Antibody Fv variants against a bacterial phosphoenolpyruvate–glycerone phosphotransferase

This site on bacterial phosphoenolpyruvate–glycerone phosphotransferase posed a problem of mixed chemistry. Its helices expose nonpolar side chains next to charged ones, while nearby loops offer carboxylates and backbone groups. An antibody has to cover the greasy parts without leaving buried polar groups unpaired. The structures and binding effects described here are a prediction model's presumably sensible estimates, not measurements.

Target sequence: MIGFVVVSHSKELAEAAIHLANEMKKYNFPLINGSGTDGDFLGSNPLIIKEAILKAKTDKGVLIFVDIGSSVLNTQVAIDFLKDEGVDVENIKIADAPLVEGLIAGVAVNDEKADIESVLDELKELKTFSKLTY

Starting Fv: VH: EVQLVQSGAEVKKPGASVKVSCKASGYTFTFYIMHWVRQAPGQGLEWIGGIFPYVGYTFYRRKFQGRVTMTADTSTSTVYMELSSLRSEDTAVYYCARVKEHYFLLFAYWGQGTLVTVSS VL: DVQVTQSPSSLSASVGDRVTITCRSSQSLLLIDGINPLSWYLHKPGKAPQLLIYEASILQSGVPDRFSGSGSGTDFTLTISSLQPEDFATYYCQQGLRLPATFGQGTKVEIK

This is the structural model for those sequences.
């Protein structure tokens, strides 16, 4: 199974999203909160994200769920730091999906047969999904 | 109110080392990454590397790896950059730069610059 | 590495002129949430660089509104709508997508 990391501007938001996803999680795999900073600031810290990725990493890799803004940029930096440290980053990817919807869908499909590309394909419809019918 | 004050100009011989300081004020020193950028005469801006001041984690541009060392002293809110095995090509103005809030590679605040001249 | 290339390398203009500087990235800077981490700086001899524009189009606080930025992906533009005497400087674009941070070679704006 793929390891999951959640990165949000709010550590509390990420923790709540993880709690919700755990109610729907069918299989045992790492689901790690990579949010927060070393201080009281809201936001994301590439070093905290890097450690979360390492903690979540499986032989299938890591899929990272992000909210917006600097969380995306700081996650890219964390991956770059891992690459510079000699970690194979080929199977460390950011999910291109809304955080909550993507995380819920991701935990539902992450089984022993899943790979990064198959899960990313499942998630891509969420970018255009409307919650409203008009 | 953010201020970055750098040490004075230096003249060095090839093969020597130089250590430039950057004293920060007007913000919580440990909350922001400090970067270093240089400009050689007649050249553009060149990023050197950066440091997370709280934990001391450093990351350097590949061409400087092995010659540059960045450190931070949280008790004085000061970042240092040391460049060793100096060459004439290292003649430049060296700037410290702090990131904008929540950004990693966005240089919102800059020191006044430190001229380092490497000549025989 | 991501390279950014500016055009022109230098230009001469009069006070009141509209000035346009372009920046081209070797890779798309467009992130999955629609952000382009491209910034513009002003640099005068003997002074510290000054951030003007970030995220391709957002004006830094305290920067006059005659400065504007546009573009997405690989092609970006800095515009000065009416050049002022204090705008003589070298201008740099910089990508913030990936390490190493990289700057354009600079565009020197000189007054006639």
């Amino acid at each position: 199974m793929i390891g999951f990391v959640v990165v949000s501007h709010s550590k509390e938001l990420a923790e709540a999203a993880i709690h919700l996803a755990n109610e729907m999680k069918k299989y045992n795999f790492p689901l790690i909160n990579g949010s927060g900073t070393d201080g009281d600031f809201l936001g994301s810290n590439p070093l905290i994200i890097k450690e979360a990725i390492l903690k979540a990493k499986t032989d299938k890799g890591v899929l990272i769920f992000v909210d917006i803004g600097s969380s995306v940029l700081n996650t890219q930096v964390a991956i770059d730091f891992l690459k510079d440290e000699g970690v194979d980053v080929e199977n460390i990817k950011i999910a291109d999906a809304p955080l909550v919807e993507g995380l819920i869908a991701g935990v539902a499909v992450n089984d022993e047969k899943a790979d990064i590309e198959s899960v990313l394909d499942e998630l891509k419809e969420l970018k255009t999904f409307s919650k409203l019918t008009y | 109110e953010v201020q970055l004050v750098q040490s004075g100009a230096e003249v060095k011989k090839p093969g020597a080392s130089v250590k430039v300081s950057c004293k920060a004020s007007g913000y919580t020193f440990t909350f922001y990454i400090m970067h270093w950028v240089r400009q050689a005469p007649g050249q553009g801006l060149e990023w050197i590397g950066g440091i997370f001041p709280y934990v001391g984690y450093t990351f350097y541009r590949r061409k400087f790896q092995g010659r540059v060392t960045m450190t931070a002293d949280t008790s004085t809110s000061t970042v240092y950059m040391e460049l060793s095995s100096l060459r004439s090509e290292d003649t430049a103005v060296y700037y410290c730069a702090r990131v904008k809030e929540h950004y990693f590679l966005l240089f919102a605040y800059w020191g006044q610059g430190t001229l380092v001249t490497v000549s025989s | 590495d991501v390279q950014v290339t500016q055009s022109p390398s230098s230009l001469s203009a009069s006070v009141g002129d509209r000035v346009t500087i372009t920046c081209r990235s070797s890779q798309s800077l467009l992130l999955i949430d629609g952000i382009n981490p491209l910034s513009w700086y002003l640099h005068k001899p003997g002074k510290a660089p000054q951030l003007l524009i970030y995220e391709a189009s957002i004006l830094q606080s305290g920067v006059p509104d005659r400065f504007s930025g546009s573009g997405s992906g690989t092609d970006f533009t800095l515009t000065i709508s009416s050049l002022q005497p204090e705008d003589f400087a070298t201008y740099y674009c910089q990508q913030g997508l990936r390490l190493p941070a990289t700057f354009g070679q600079g565009t020197k704006v000189e007054i006639k």

HC and LC mark the antibody's heavy and light chains, and residues without a prefix belong to the target. Numbering runs sequentially along each chain rather than following an antibody scheme. The starting Fv served as the first running best.

The first mutant was HC F31R + HC F59L. HC F31, in CDR-H1, had rested against G39, and HC F59, in CDR-H2, against F81. Compared with the running best, the pair was predicted to reduce affinity greatly, and it was dropped. No reliable bound structure emerged, so contacts could not explain the loss or assign it to either change.

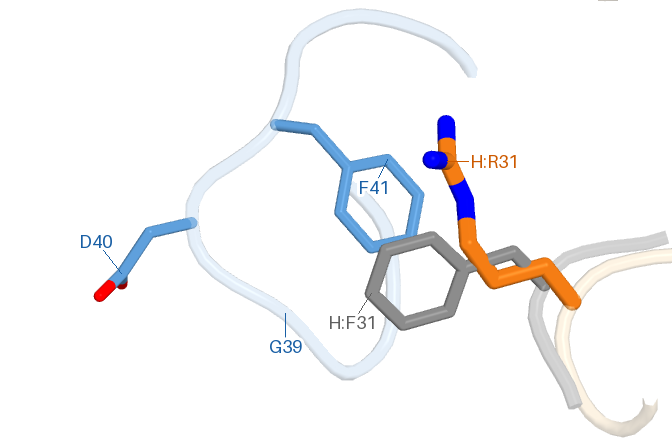
HC F31R, with the old side chain in gray, the new one in orange, and target residues G39, D40 and F41 in blue. Throughout, dashed lines are the polar contacts of just the one model drawn; the description keeps to bonds found in a majority of the models.

In HC Y54N + LC L99V, the CDR-H2 tyrosine had only grazed D38, while the CDR-L3 leucine had lain against F81. Judged against the running best, the pair conferred improved predicted binding, and both changes were kept. HC N54 hydrogen-bonded to D38, and LC V99 just reached D80. Elsewhere, HC F31 gained contact with D38, and HC H102 formed hydrogen bonds to S70 and, through its backbone, N74. A compact amide donor plausibly suited the carboxylate of D38 better than a bulky ring, although neither change was examined alone.

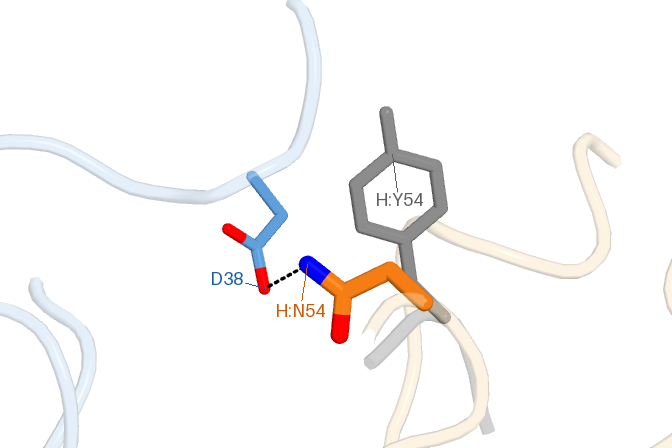
HC Y54N beside target residue D38.

HC E101Y replaced a CDR-H3 glutamate that had lightly brushed F41. Taken on its own, it appeared to disfavor binding strongly in the model and was discarded. The complex could not be placed with confidence. The old contact explained little, but the ring may have crowded the target loop, or the glutamate may have helped shape CDR-H3.

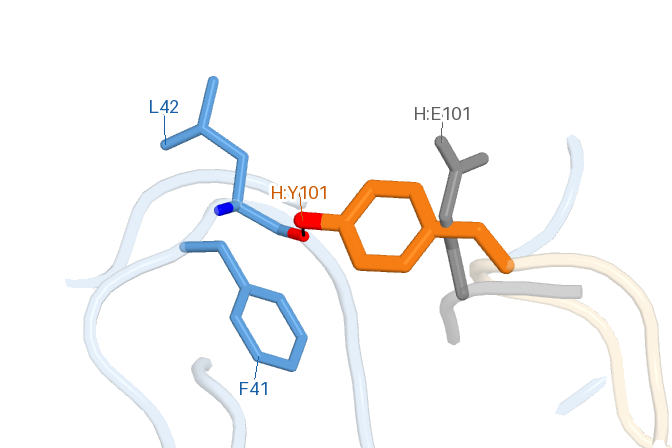
HC E101Y with target residues F41 and L42.

HC F104L + LC A101G altered a CDR-H3 ring that had covered P46, V77 and F81, along with a CDR-L3 residue lacking any steady target contact. After these changes, the binder was expected to bind more loosely, so neither was retained. HC L104 kept only V77, LC G101 made no lasting contact, and LC D33 picked up I68. The leucine's branched shape may have fitted poorly, or glycine may have loosened CDR-L3.

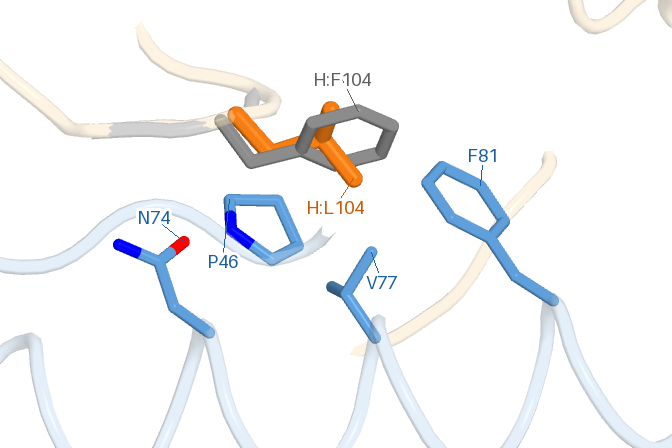
HC F104L among target residues P46, N74, V77 and F81.

HC F104V + LC D33L replaced the same ring together with a CDR-L1 aspartate, which had touched V72 and hydrogen-bonded to the G69 backbone. The prediction was that this mutant, if tested, should come out about level with the running best, which stayed in place. HC V104 contacted P46 and V77, and LC L33 met I68. Either the lost contacts were dispensable or gains and losses cancelled.

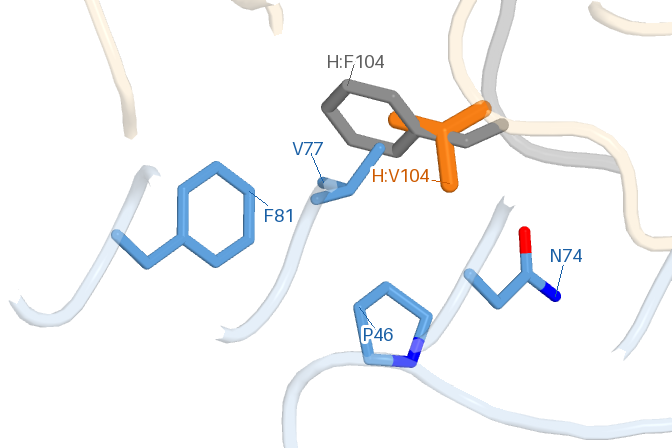
HC F104V among target residues P46, N74, V77 and F81.

HC Y57D changed a CDR-H2 tyrosine that had lain across L47, K50 and F81 and hydrogen-bonded to E85. Compared with the running best, it was predicted to reduce affinity sharply and was set aside. The model gave no trustworthy arrangement of the complex. Aspartate was probably too short and polar to cover this helical surface, and its charge may have repelled E85.

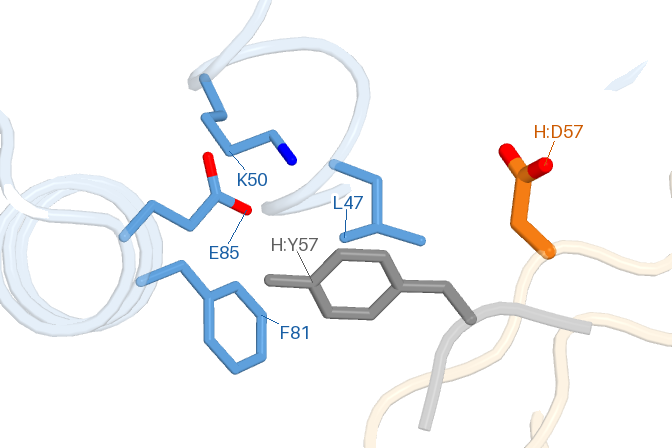
HC Y57D with target residues L47, K50, F81 and E85.

HC F52W enlarged a CDR-H2 ring that had nestled against P46, L47 and F81. Judged against the running best, it conferred much diminished computed binding, and phenylalanine stayed. The new contacts could not be modelled reliably. Since both residues are aromatic, the likeliest explanation was a space too snug for indole.

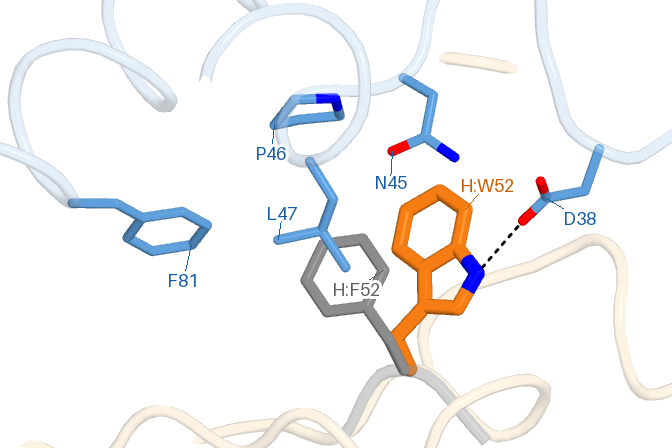
HC F52W with target residues D38, N45, P46, L47 and F81.

In HC T30P + HC Y57E, the CDR-H1 threonine had skimmed D38, and the tyrosine had engaged L47, K50, F81 and E85. Taken together, the changes appeared to disfavor modelled binding and were not kept. HC P30 had no stable contact, HC E57 held only L47, and HC H102 lost its bond to S70. Proline may have contributed, but both acidic replacements of HC Y57 were consistent with a need for its ring and hydroxyl.

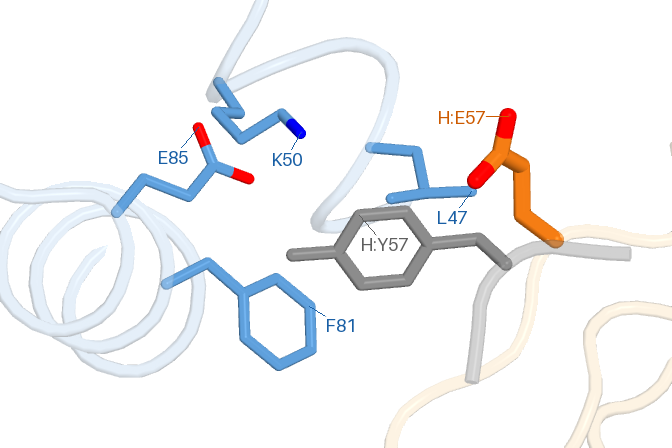
HC Y57E with target residues L47, K50, F81 and E85.

HC H102Q + HC Y103T changed neighbors in CDR-H3. The histidine had touched G43 and hydrogen-bonded to the L42 backbone, to S70 and, through its own backbone, to N74, whereas the tyrosine had no consistent partner on the target. After these changes, the binder was predicted to bind more loosely, and the running best stood. HC Q102 leaned on L42 and kept the bond to its backbone but lost the other contacts, while HC T103 stayed unengaged. The missing bonds may have mattered, as may lost support for the loop from the tyrosine.

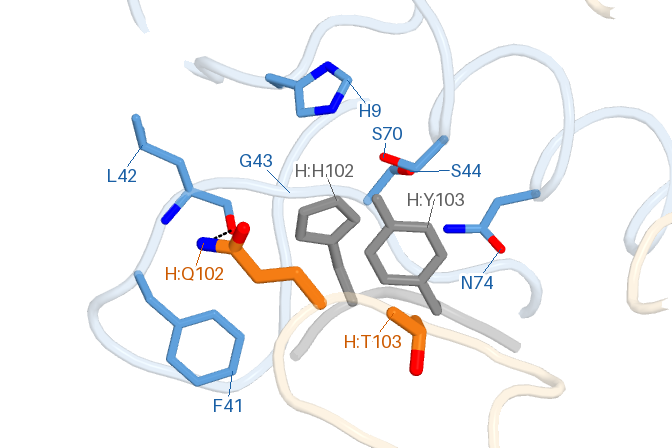
HC H102Q + HC Y103T with target residues including L42, G43, S70 and N74.

HC F31R + HC F104A removed two rings, one spread along the loop from D38 to F41 and the other over P46, V77 and F81. If tested, the model indicated, this mutant should come out far ahead of the running best, and both changes were carried forward. HC R31 lay against F41 and HC A104 against V77. New packing joined HC Y103 to L73, HC L105 to V77 and LC R98 to D80, while HC Y32 left F41 and LC D33 left V72. Alanine may have let CDR-H3 settle closer to the helix, and arginine may have suited the acidic loop. Neither could be credited alone, particularly as HC F31R had fared badly alongside HC F59L.

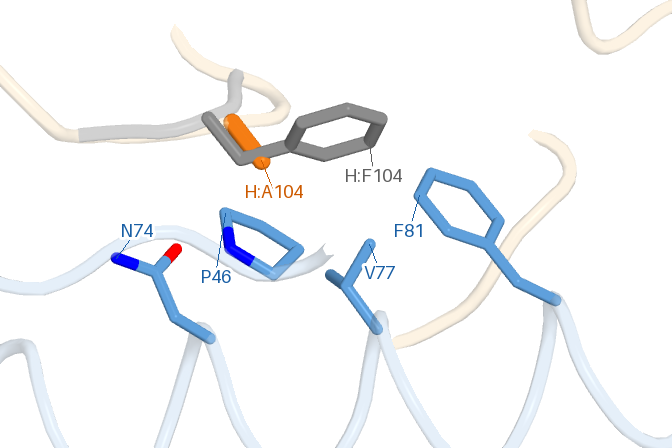
HC F104A among target residues P46, N74, V77 and F81.

LC L31T shortened a CDR-L1 leucine that had touched V72 and L73. Compared with the running best, it was predicted to enhance affinity and was adopted. LC T31 kept V72 but not L73, and LC D33 regained V72. The smaller side chain perhaps allowed the loop to sit more comfortably on this helix.

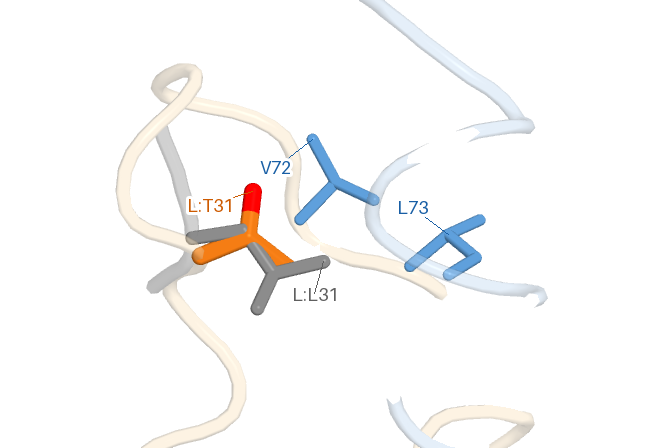
LC L31T beside target residues V72 and L73.

HC H102Q was next made alone. In this background, the histidine had contacted F41 and G43 and bonded to the L42 backbone, with its own backbone bonded to N74. Judged against the running best, the change conferred essentially no difference in predicted binding, and histidine remained. HC Q102 retained only the backbone bond to N74. The imidazole therefore seemed dispensable here, so the earlier loss with glutamine may have reflected HC Y103T or the different background.

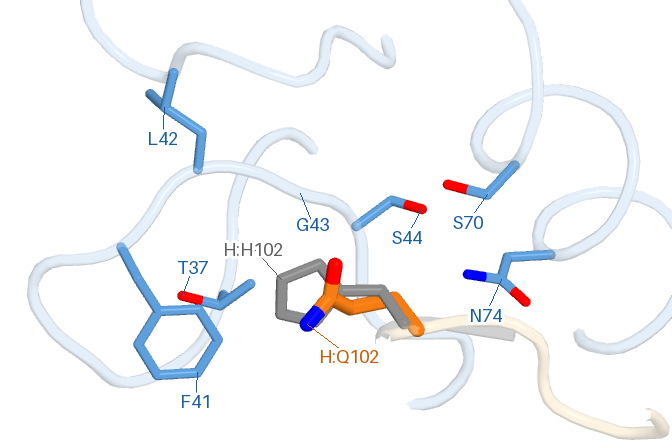
HC H102Q with target residues including F41, L42, G43 and N74.

In HC Y103E + LC D33S, the tyrosine had rested on L73, and the aspartate had touched I68 and V72 while bonding to the G69 backbone. Taken as a pair, the changes appeared binding-neutral in the model and were not adopted. HC E103 still reached L73, LC S33 only brushed G69 and V72, and the HC A104 backbone gained a hydrogen bond to N74. That bond may have offset the reduced CDR-L1 contact.

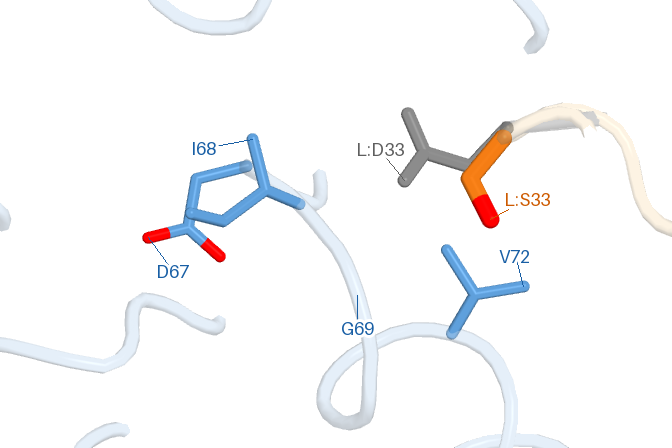
LC D33S with target residues D67, I68, G69 and V72.

LC L97G removed a CDR-L3 side chain that had made glancing contact with L73, Q76, V77 and D80. After this change, the binder was expected to bind much as before, and leucine was retained. LC G97 still skirted Q76, V77 and D80, while HC L105 lost V77. Both the light-chain leucine and that lost contact probably contributed little.

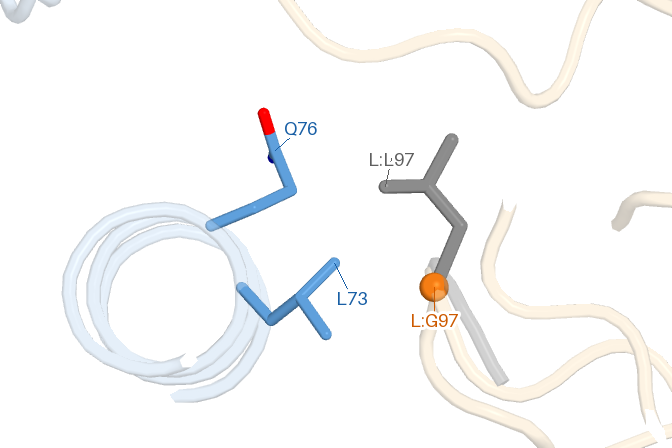
LC L97G beside target residues L73 and Q76.

The best design overall carried HC F31R + HC Y54N + HC F104A + LC L31T + LC L99V. It was predicted to bind far better than the starting Fv, with a confidently modelled interface.

Final Fv: VH: EVQLVQSGAEVKKPGASVKVSCKASGYTFTRYIMHWVRQAPGQGLEWIGGIFPNVGYTFYRRKFQGRVTMTADTSTSTVYMELSSLRSEDTAVYYCARVKEHYALLFAYWGQGTLVTVSS VL: DVQVTQSPSSLSASVGDRVTITCRSSQSLLTIDGINPLSWYLHKPGKAPQLLIYEASILQSGVPDRFSGSGSGTDFTLTISSLQPEDFATYYCQQGLRVPATFGQGTKVEIK

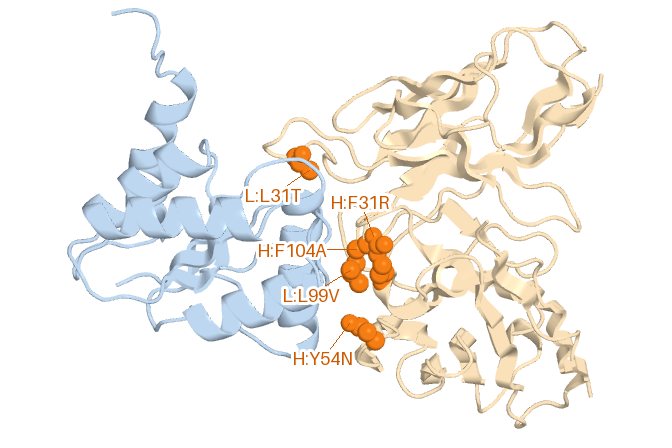
The whole final complex, with the target in pale blue, the binder in pale orange, and side chains that differ from the start as orange spheres.

The predictions favored an aromatic CDR-H2 face over P46, L47 and F81, made of HC F52, HC Y57 and, less certainly, HC F59, with the tyrosine also bonding to E85. At the target's acidic loop they favored HC N54 as a donor to D38, with HC R31 against F41. Along the helix bearing V72 and V77, they favored small side chains at LC T31 and HC A104, accompanied by a salt bridge from LC R98 to D80 and a backbone hydrogen bond from LC V99 to the same residue. Among the retained changes, only LC L31T was assessed alone.

HC H102, HC Y103, LC D33 and LC L97 tolerated replacement in the final background. The predictions argued against tryptophan in place of HC F52, an acid in place of HC Y57, and tyrosine in place of HC E101.